Q: The target is the bacterial DNA-binding transcriptional regulator IlvY.

Target sequence: MDLRDLKTFLHLAESRHFGRSARAMHVSPSTLSRQIQRLEEDLGQPLFVRDNRTVTLTEAGEELRVFAQQTLLQYQQLRHTIDQQGRRSLVNYISSAR

Starting nanobody, numbered sequentially along the chain: QVQLVETGGGSVQAGDSLTLSCAASERFYLGFKLGWYRQVPGKEREPVAALNNLVDLTNYADSVEGRFTISRDNAKNTMYLRMSSLKPEDTAVYYCAAIRLSLRPLSYAYWGQGTQVTVSS

Predicted structure:
């Protein structure tokens, strides 16, 4: 289970639409379904209620949604911090070249 | 404390376009889910458009899908709602909202003051 798996899961949980999420992830709907099924097998719990009409989270699915949101947010915050350090380094370089 | 300020409201005719802006006191991409809501007097505030930047997902109410576009400009710390093919039914006070993402599924919402959009037939 990696950040890509979490993003894929979170997109589906938020969109409630396999086709839209599959297009966003550049895969077929059947490939997306297999990715979710593998994640469910890895965690030992279904993440979505099996219903042909809706895409609805189980209790385990809701727990993973919270975890995925927290993890991806922390990753974005890390990316932002690293980018700020890069900008500061560039500014120091430019200043010293004068 | 996040402060949100809407601009761009006004009176237009059916078929016209209008773009709303929402400037924020904090940077949006550092943990906000963003949205636009609207309210007709005597009715409850209803969702119009939402942007979840963590997964690059936009959602729209059925009544506006294909006509409205939510977007943002990180450099200006501003969110937009581009409204095209406006109808008299789109007449409402429009509010921007920002929901601070947290460790919990429920987030706090911050609201702007609202901006009036009036569409004449």
């Amino acid at each position: 289970m990696d950040l890509r798996d979490l993003k894929t899961f979170l997109h589906l949980a938020e969109s409630r639409h396999f086709g839209r999420s599959a297009r966003a992830m550049h895969v077929s709907p059947s490939t997306l379904s297999r990715q979710i099924q593998r994640l469910e097998e890895d965690l030992g719990q279904p993440l979505f209620v099996r219903d042909n009409r809706t895409v609805t989270l189980t209790e385990a699915g809701e727990e993973l949604r919270v975890f995925a949101q927290q993890t991806l947010l922390q990753y974005q915050q890390l990316r932002h911090t690293i980018d700020q350090q890069g900008r500061r380094s560039l500014v120091n370089y430019i200043s010293s070249a004068r | 404390q996040v402060q949100l300020v809407e601009t761009g409201g006004g009176s237009v005719q059916a078929g016209d376009s209008l773009t709303l802006s929402c400037a924020a006191s904090e940077r949006f991409y550092l943990g906000f889910k963003l949205g636009w809501y609207r309210q007709v007097p005597g009715k409850e505030r209803e969702p119009v458009a939402a942007l979840n930047n963590l997964v690059d997902l936009t959602n729209y109410a059925d009544s506006v899908e294909g006509r409205f576009t939510i977007s943002r400009d990180n450099a200006k710390n501003t969110m937009y709602l581009r409204m095209s093919s406006l109808k008299p039914e789109d007449t409402a006070v429009y509010y921007c909202a920002a929901i601070r993402l947290s460790l919990r599924p429920l987030s706090y919402a911050y609201w702007g003051q609202g901006t009036q959009v009036t569409v004449s037939s």

A: Every structure and binding outcome here comes from prediction rather than measurement.

Q: The first trial combines two binder substitutions, Y29→Q in CDR1 and L54→Y in CDR2. Y29 grazes target H80, while L54 packs against target Q69, L72, L73 and Q76. Are they positive, negative or null for affinity?

A: Strongly negative, by prediction. No reliable pose emerges, and the pairing leaves the cause open. The starting design remains the incumbent.

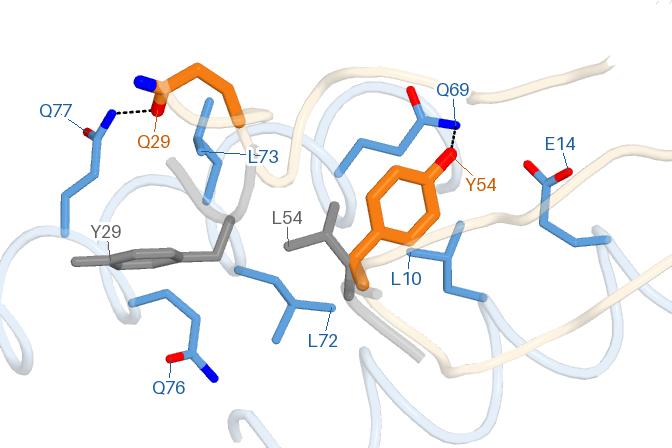
L54→Y and Y29→Q with target residues including Q69, L72, L73 and Q76, with old side chains gray, new ones orange and the target blue. The close-ups each come from a single predicted structure, whose polar contacts are dashed; only those that persist from model to model count as bonds in the text.

Q: Classify L54→Y alone, at that same helical patch: affinity-enhancing, affinity-reducing or neutral?

A: Sharply affinity-reducing in the prediction, again without a dependable pose. This substitution suffices for the loss. Leucine probably fits against the target's leucines in a way that the larger, hydroxyl-tipped ring cannot.

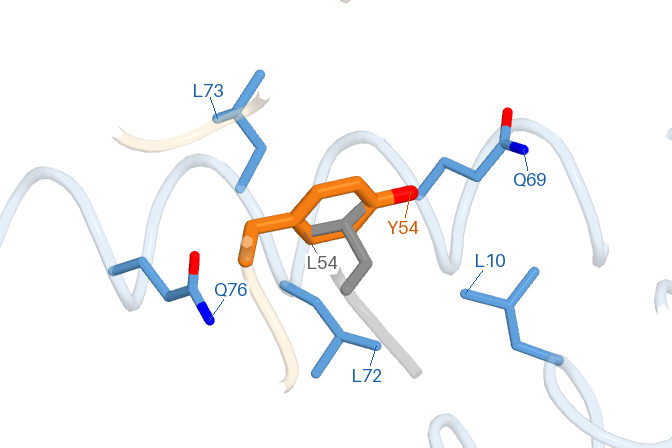
L54→Y with target L10, Q69, L72, L73 and Q76.

Q: Does Y29→L, replacing the tyrosine that brushes target H80, outperform the incumbent?

A: No, they are predicted to perform alike. L29 makes no lasting contact, while binder L30 picks up target Q76. The tyrosine's light touch appears dispensable.

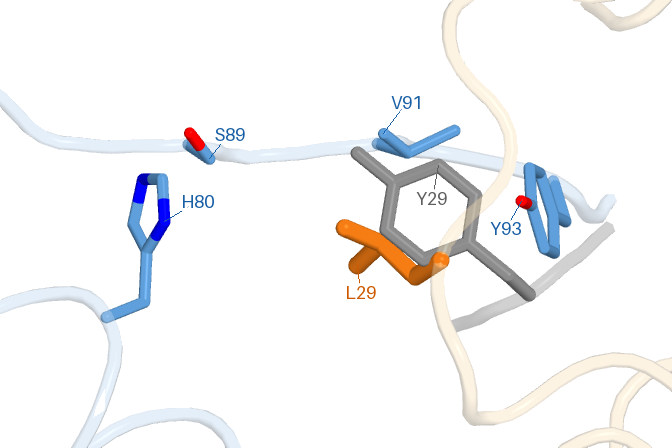
Y29→L with target H80, S89, V91 and Y93.

Q: Binder L57 in CDR2 lies against target H11, E14 and S15. How does L57→H compare with the incumbent?

A: It is predicted to underperform, and its pose is uncertain. Histidine is more polar than leucine, so this spot may prefer a nonpolar cover, even though the target residues are polar.

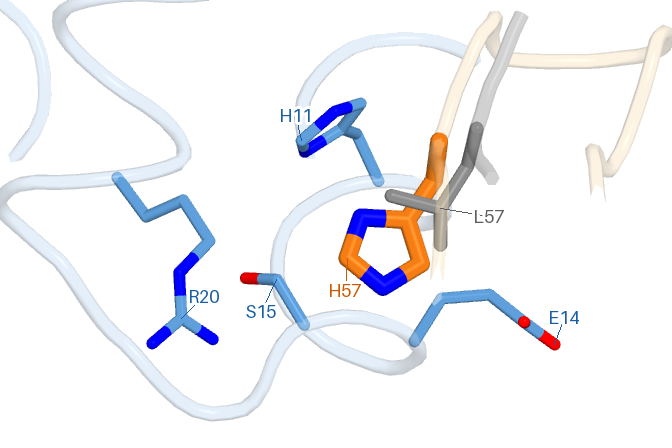
L57→H with target H11, E14, S15 and R20.

Q: Suppose I introduce N52→R and L54→W in CDR2. N52 only skims target E14, and L54 rests on the patch around target L72 and L73. What happens to binding?

A: Predicted binding drops steeply, with no trustworthy pose. Tryptophan may crowd the patch, as tyrosine seems to, but the arginine's share cannot be separated.

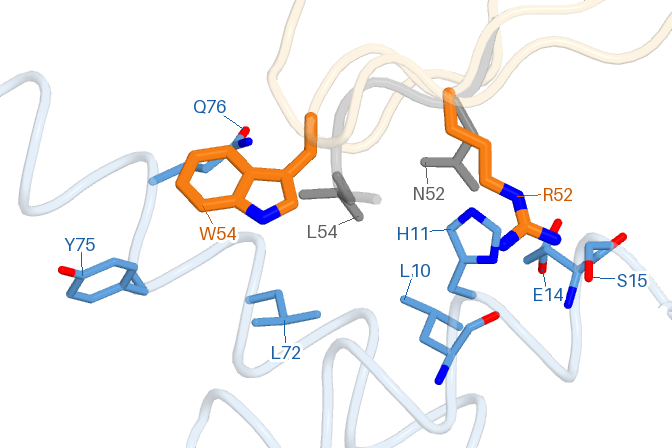
L54→W and N52→R laid onto the earlier pose, with target residues including E14, L72 and Q76.

Q: Do Y29→F and L103→G improve binding? Y29 is at the edge of target H80, and L103 in CDR3 packs on target Q70.

A: No, the prediction is roughly neutral. F29 has no steady contact, and G103 only brushes target R65 and V66. The leucine side chain at 103 seems inessential.

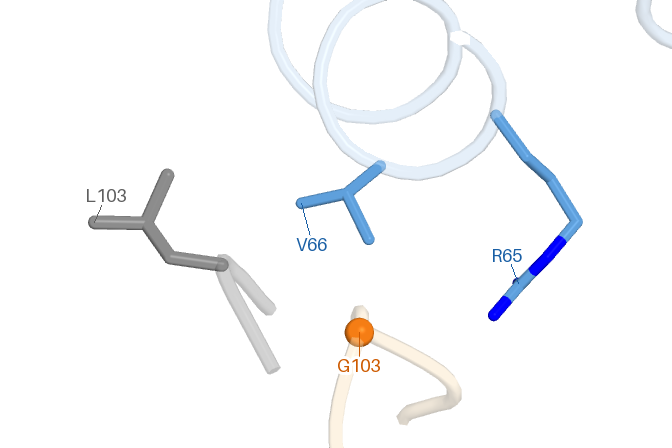
L103→G with target R65 and V66, the old binder laid onto the new pose.

Q: Rate N53→H, V55→T and L101→I together. In CDR2, N53 grazes target Q76 and V55 packs on target L10 and H11; in CDR3, L101 leans on target Q69.

A: Very negative for predicted affinity, and no pose is convincing. Threonine puts a hydroxyl into a nonpolar contact and isoleucine branches nearer the backbone, but none of the three is tested alone.

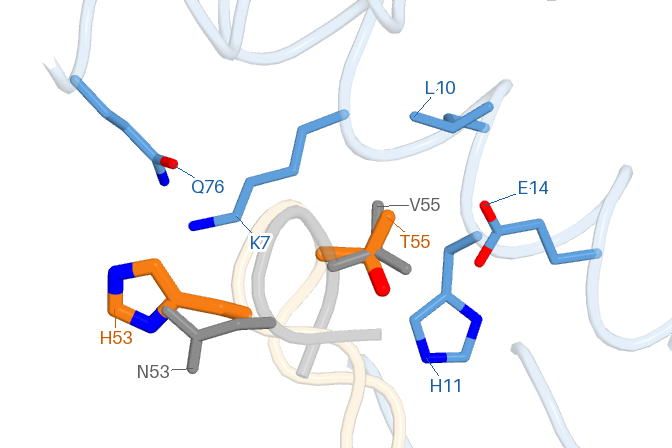
V55→T and N53→H with target K7, L10, H11, E14 and Q76.

Q: How would you classify N52→Y, L57→K and L103→D? N52 skims target E14, L57 covers target H11, E14 and S15, and L103 meets target Q70.

A: As heavily affinity-reducing in the model, which finds no settled pose. Two packing leucines become charged and position 52 grows bulky; any of these could contribute.

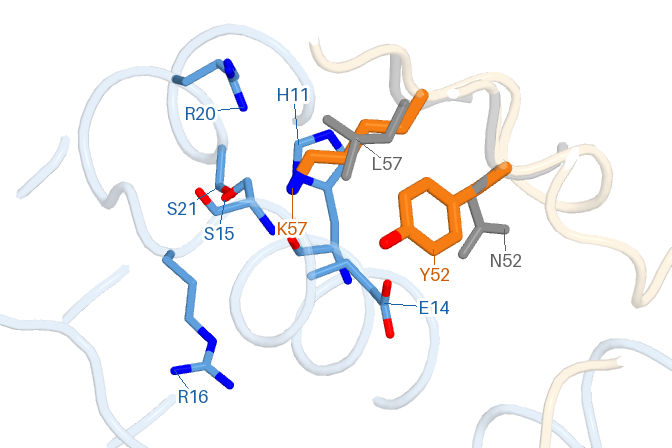
L57→K and N52→Y laid onto the earlier pose, with target residues including H11, E14, S15 and R20.

Q: Does a variant with Y29→F, L57→G and L101→N outperform the incumbent? The old residues respectively brush target H80, cover target H11, E14 and S15, and pack on target Q69.

A: No, it is predicted to fall far short, with no reliable pose. Y29→F appeared in a neutral variant, so losing nonpolar packing at 57, 101 or both is the likelier cause.

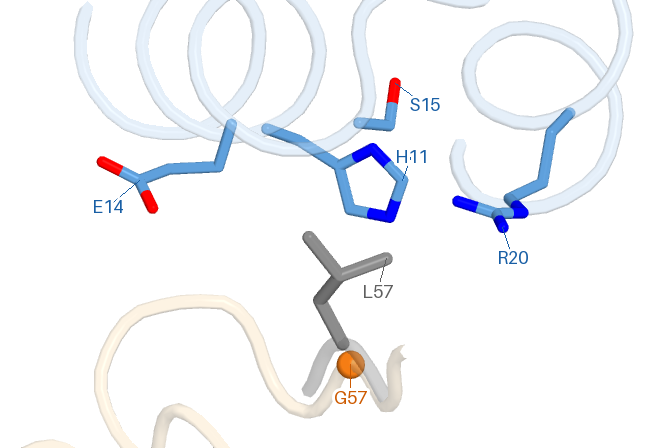
L57→G laid onto the earlier pose, with target H11, E14, S15 and R20.

Q: Evaluate V55→I, S102→G and L103→V. V55 sits on target L10 and H11, S102 in CDR3 grazes target Q69, and L103 packs on target Q70.

A: The variant is predicted to outperform the incumbent by a wide margin, and replaces it. I55 packs on target K7, L10 and E14. The backbone of G102 hydrogen-bonds to target Q69 and Q70, and that of V103 to target R65. Binder N52 also gains a hydrogen bond to target E14, and binder R104 a salt bridge with target E63. Isoleucine may fill its site better while glycine lets CDR3 settle against the helix, but the credit belongs to the set.

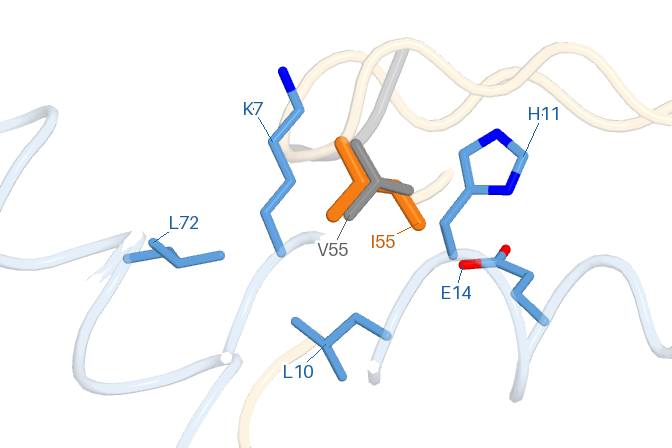
V55→I with target K7, L10, H11, E14 and L72.

Q: What happens if I add N53→E and L57→F? N53 now has no steady contact, and L57 covers target H11, E14 and S15.

A: Predicted binding increases, making this the incumbent. E53 stays clear of the target, and F57 covers the same residues as leucine. Binder L30 gains packing on target Q76, and binder D56 on target K7. A broad nonpolar ring plausibly suits a site where histidine fared poorly, though a contribution from E53 cannot be excluded.

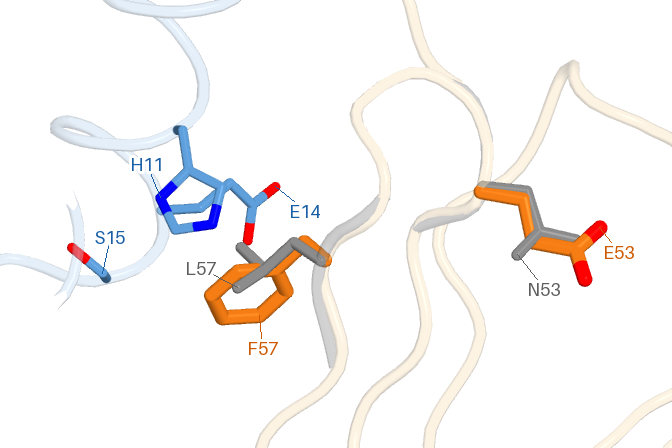
L57→F and N53→E with target H11, E14 and S15.

Q: Binder N52 now hydrogen-bonds to target E14. Does N52→V improve binding?

A: Yes, according to the prediction, and it becomes the incumbent. V52 packs on E14 instead. A compact nonpolar group may fit against the glutamate's carbon chain while sparing the cost of stripping water from an amide. The bulkier arginine and tyrosine appeared only in poor variants, though alongside other substitutions.

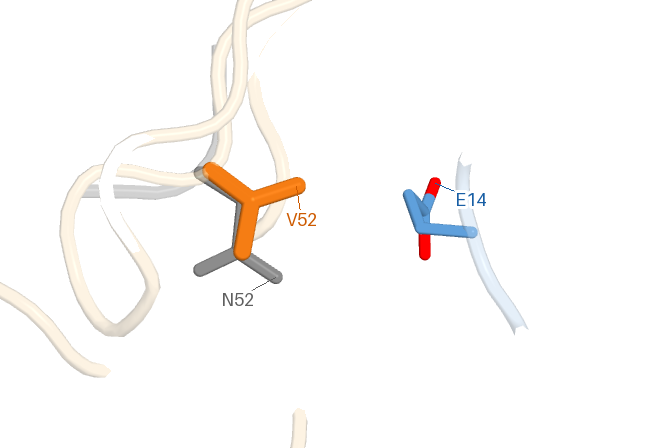
N52→V with target E14.

Q: Rate P105→A and Y108→L, at CDR3 positions with no steady target contact.

A: Null, most likely, for predicted affinity. Neither new residue engages the target, which probably explains the indifference. The incumbent stays.

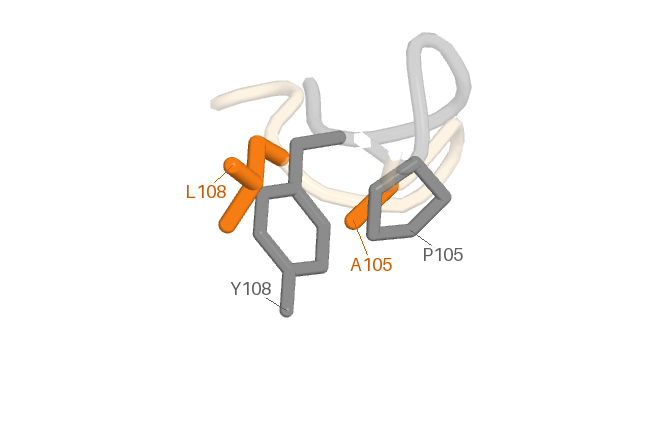
P105→A and Y108→L, with no target residue close enough to draw.

Q: Classify F32→Y in CDR1 with P105→A and S107→E in CDR3. None of the old residues holds a target contact.

A: Neutral, by prediction. The replacements make no steady contact either, so the added hydroxyl and charge apparently find no partner on the target.

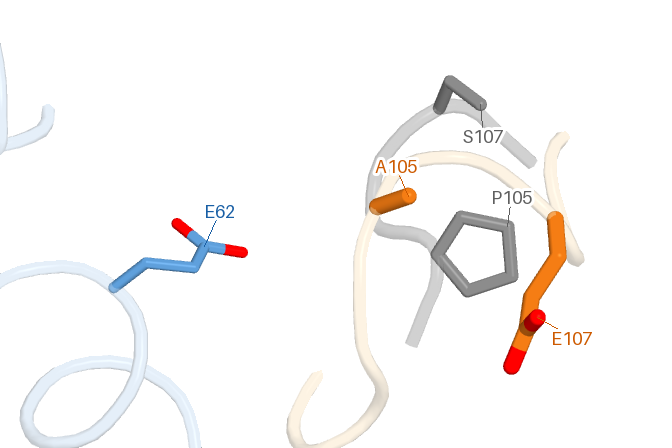
P105→A and S107→E with target E62.

Q: Does P105→A with L106→G outperform the incumbent? P105 has no lasting contact, while its CDR3 neighbour L106 packs on target R65.

A: No, the two are expected to perform alike. G106 loses that packing, and A105 lightly touches target E62 and R65. The leucine's contact seems to contribute little.

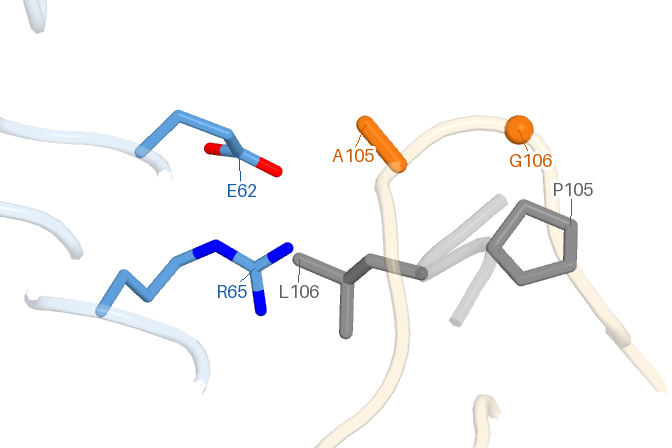
L106→G and P105→A with target E62 and R65, the old binder laid onto the new pose.

Q: Evaluate P105→A by itself, replacing only that noncontacting proline.

A: It probably matches the incumbent, the prediction says. A105 has no steady contact, and the loop does not seem to need proline's rigidity.

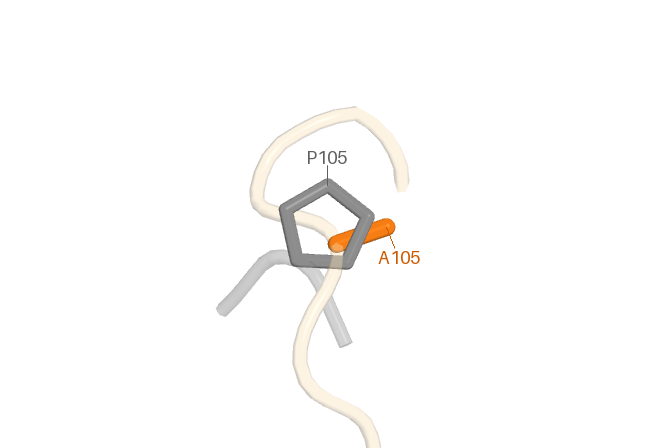
P105→A, with no target residue near enough to show.

Q: What if I introduce G31→R and F32→Y in CDR1? G31 grazes target L73, and F32 has no steady contact.

A: Predicted binding stays put. R31 packs on L73, while Y32 remains unengaged. The contacts do not explain why the added packing brings no gain.

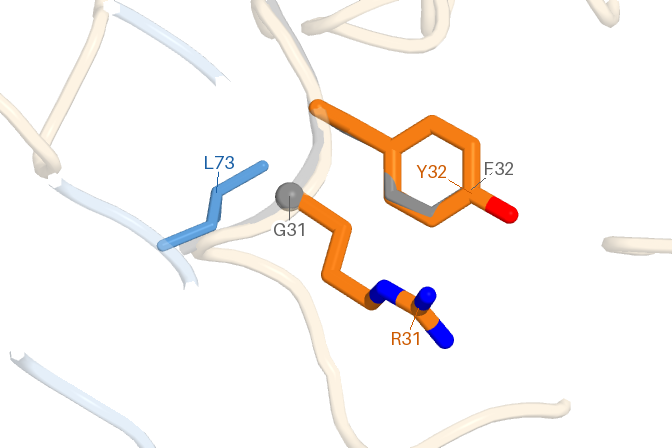
G31→R and F32→Y with target L73.

Q: Do Y29→F and, in CDR2, T58→I improve binding? Neither old residue holds on to the target in the incumbent.

A: No, they are modelled as roughly neutral. Neither replacement makes a steady contact, so extra nonpolar character probably has nothing to act on here.

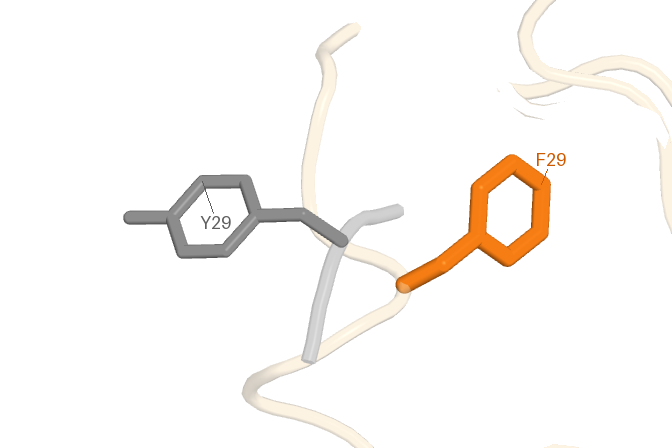
Y29→F, with no target residue close enough to draw.

Q: Rate R100→K with P105→A, both at CDR3 positions lacking steady contacts.

A: Null in the prediction. K100 keeps the positive charge and stays off the target, while A105 merely brushes target R65, so the interface hardly changes.

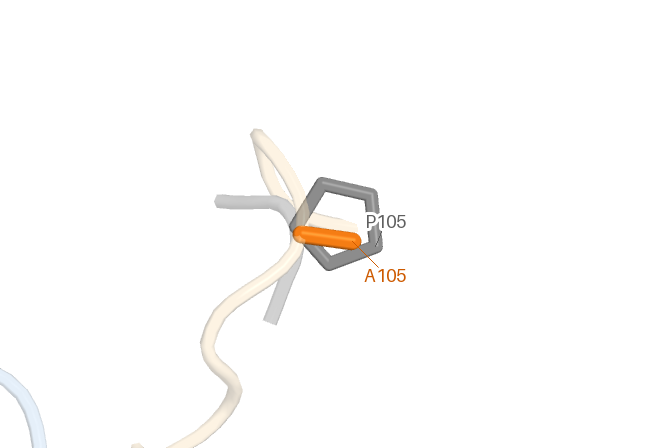
P105→A, with no target residue within drawing range.

Q: Which design is best overall?

A: The one carrying N52→V, N53→E, V55→I, L57→F, S102→G and L103→V. It is predicted to bind far better than the start, with a confidently modelled interface.

Its sequence: QVQLVETGGGSVQAGDSLTLSCAASERFYLGFKLGWYRQVPGKEREPVAALVELIDFTNYADSVEGRFTISRDNAKNTMYLRMSSLKPEDTAVYYCAAIRLGVRPLSYAYWGQGTQVTVSS

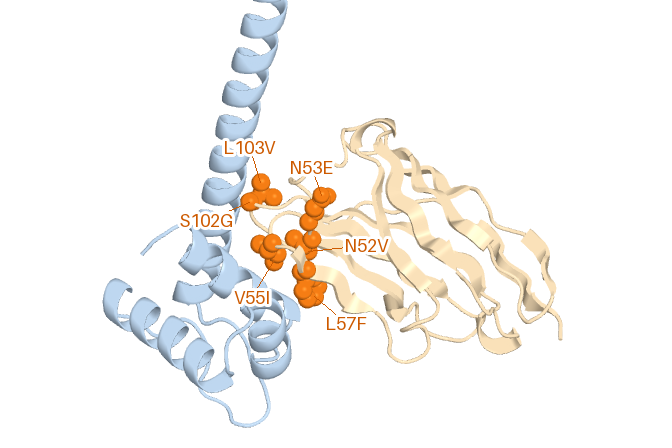
The whole final complex, with the target pale blue, the binder pale orange and side chains that differ from the start as orange spheres.

Q: What does this target want from a binder?

A: The predictions favor well-fitted nonpolar side chains in CDR2, laid against the target's helices. That means a compact valine at 52 on target E14, leucine at 54 on target L72 and L73, isoleucine at 55 on target K7, L10, H11 and E14, and phenylalanine at 57 over target H11, E14 and S15. In CDR3, the favored design has L101 on target Q69 and a glycine at 102 whose backbone bonds to target Q69 and Q70. The support for I55, F57 and G102 comes from combined substitutions.

Polar partners surround this packing: binder K33, D56 and R104 form salt bridges with target E14, K7 and E63 respectively, and binder N59 hydrogen-bonds to target R20. No trial tests their necessity.

The predictions argue most directly against tyrosine at 54 and histidine at 57. Combined trials also cast suspicion on tryptophan at 54, bulk at 52, lysine or glycine at 57, and polar residues at 55 or 101. The substitutions tried at 31, 32, 58, 100 and 105 to 108, and leucine or phenylalanine at 29, appear to offer little either way.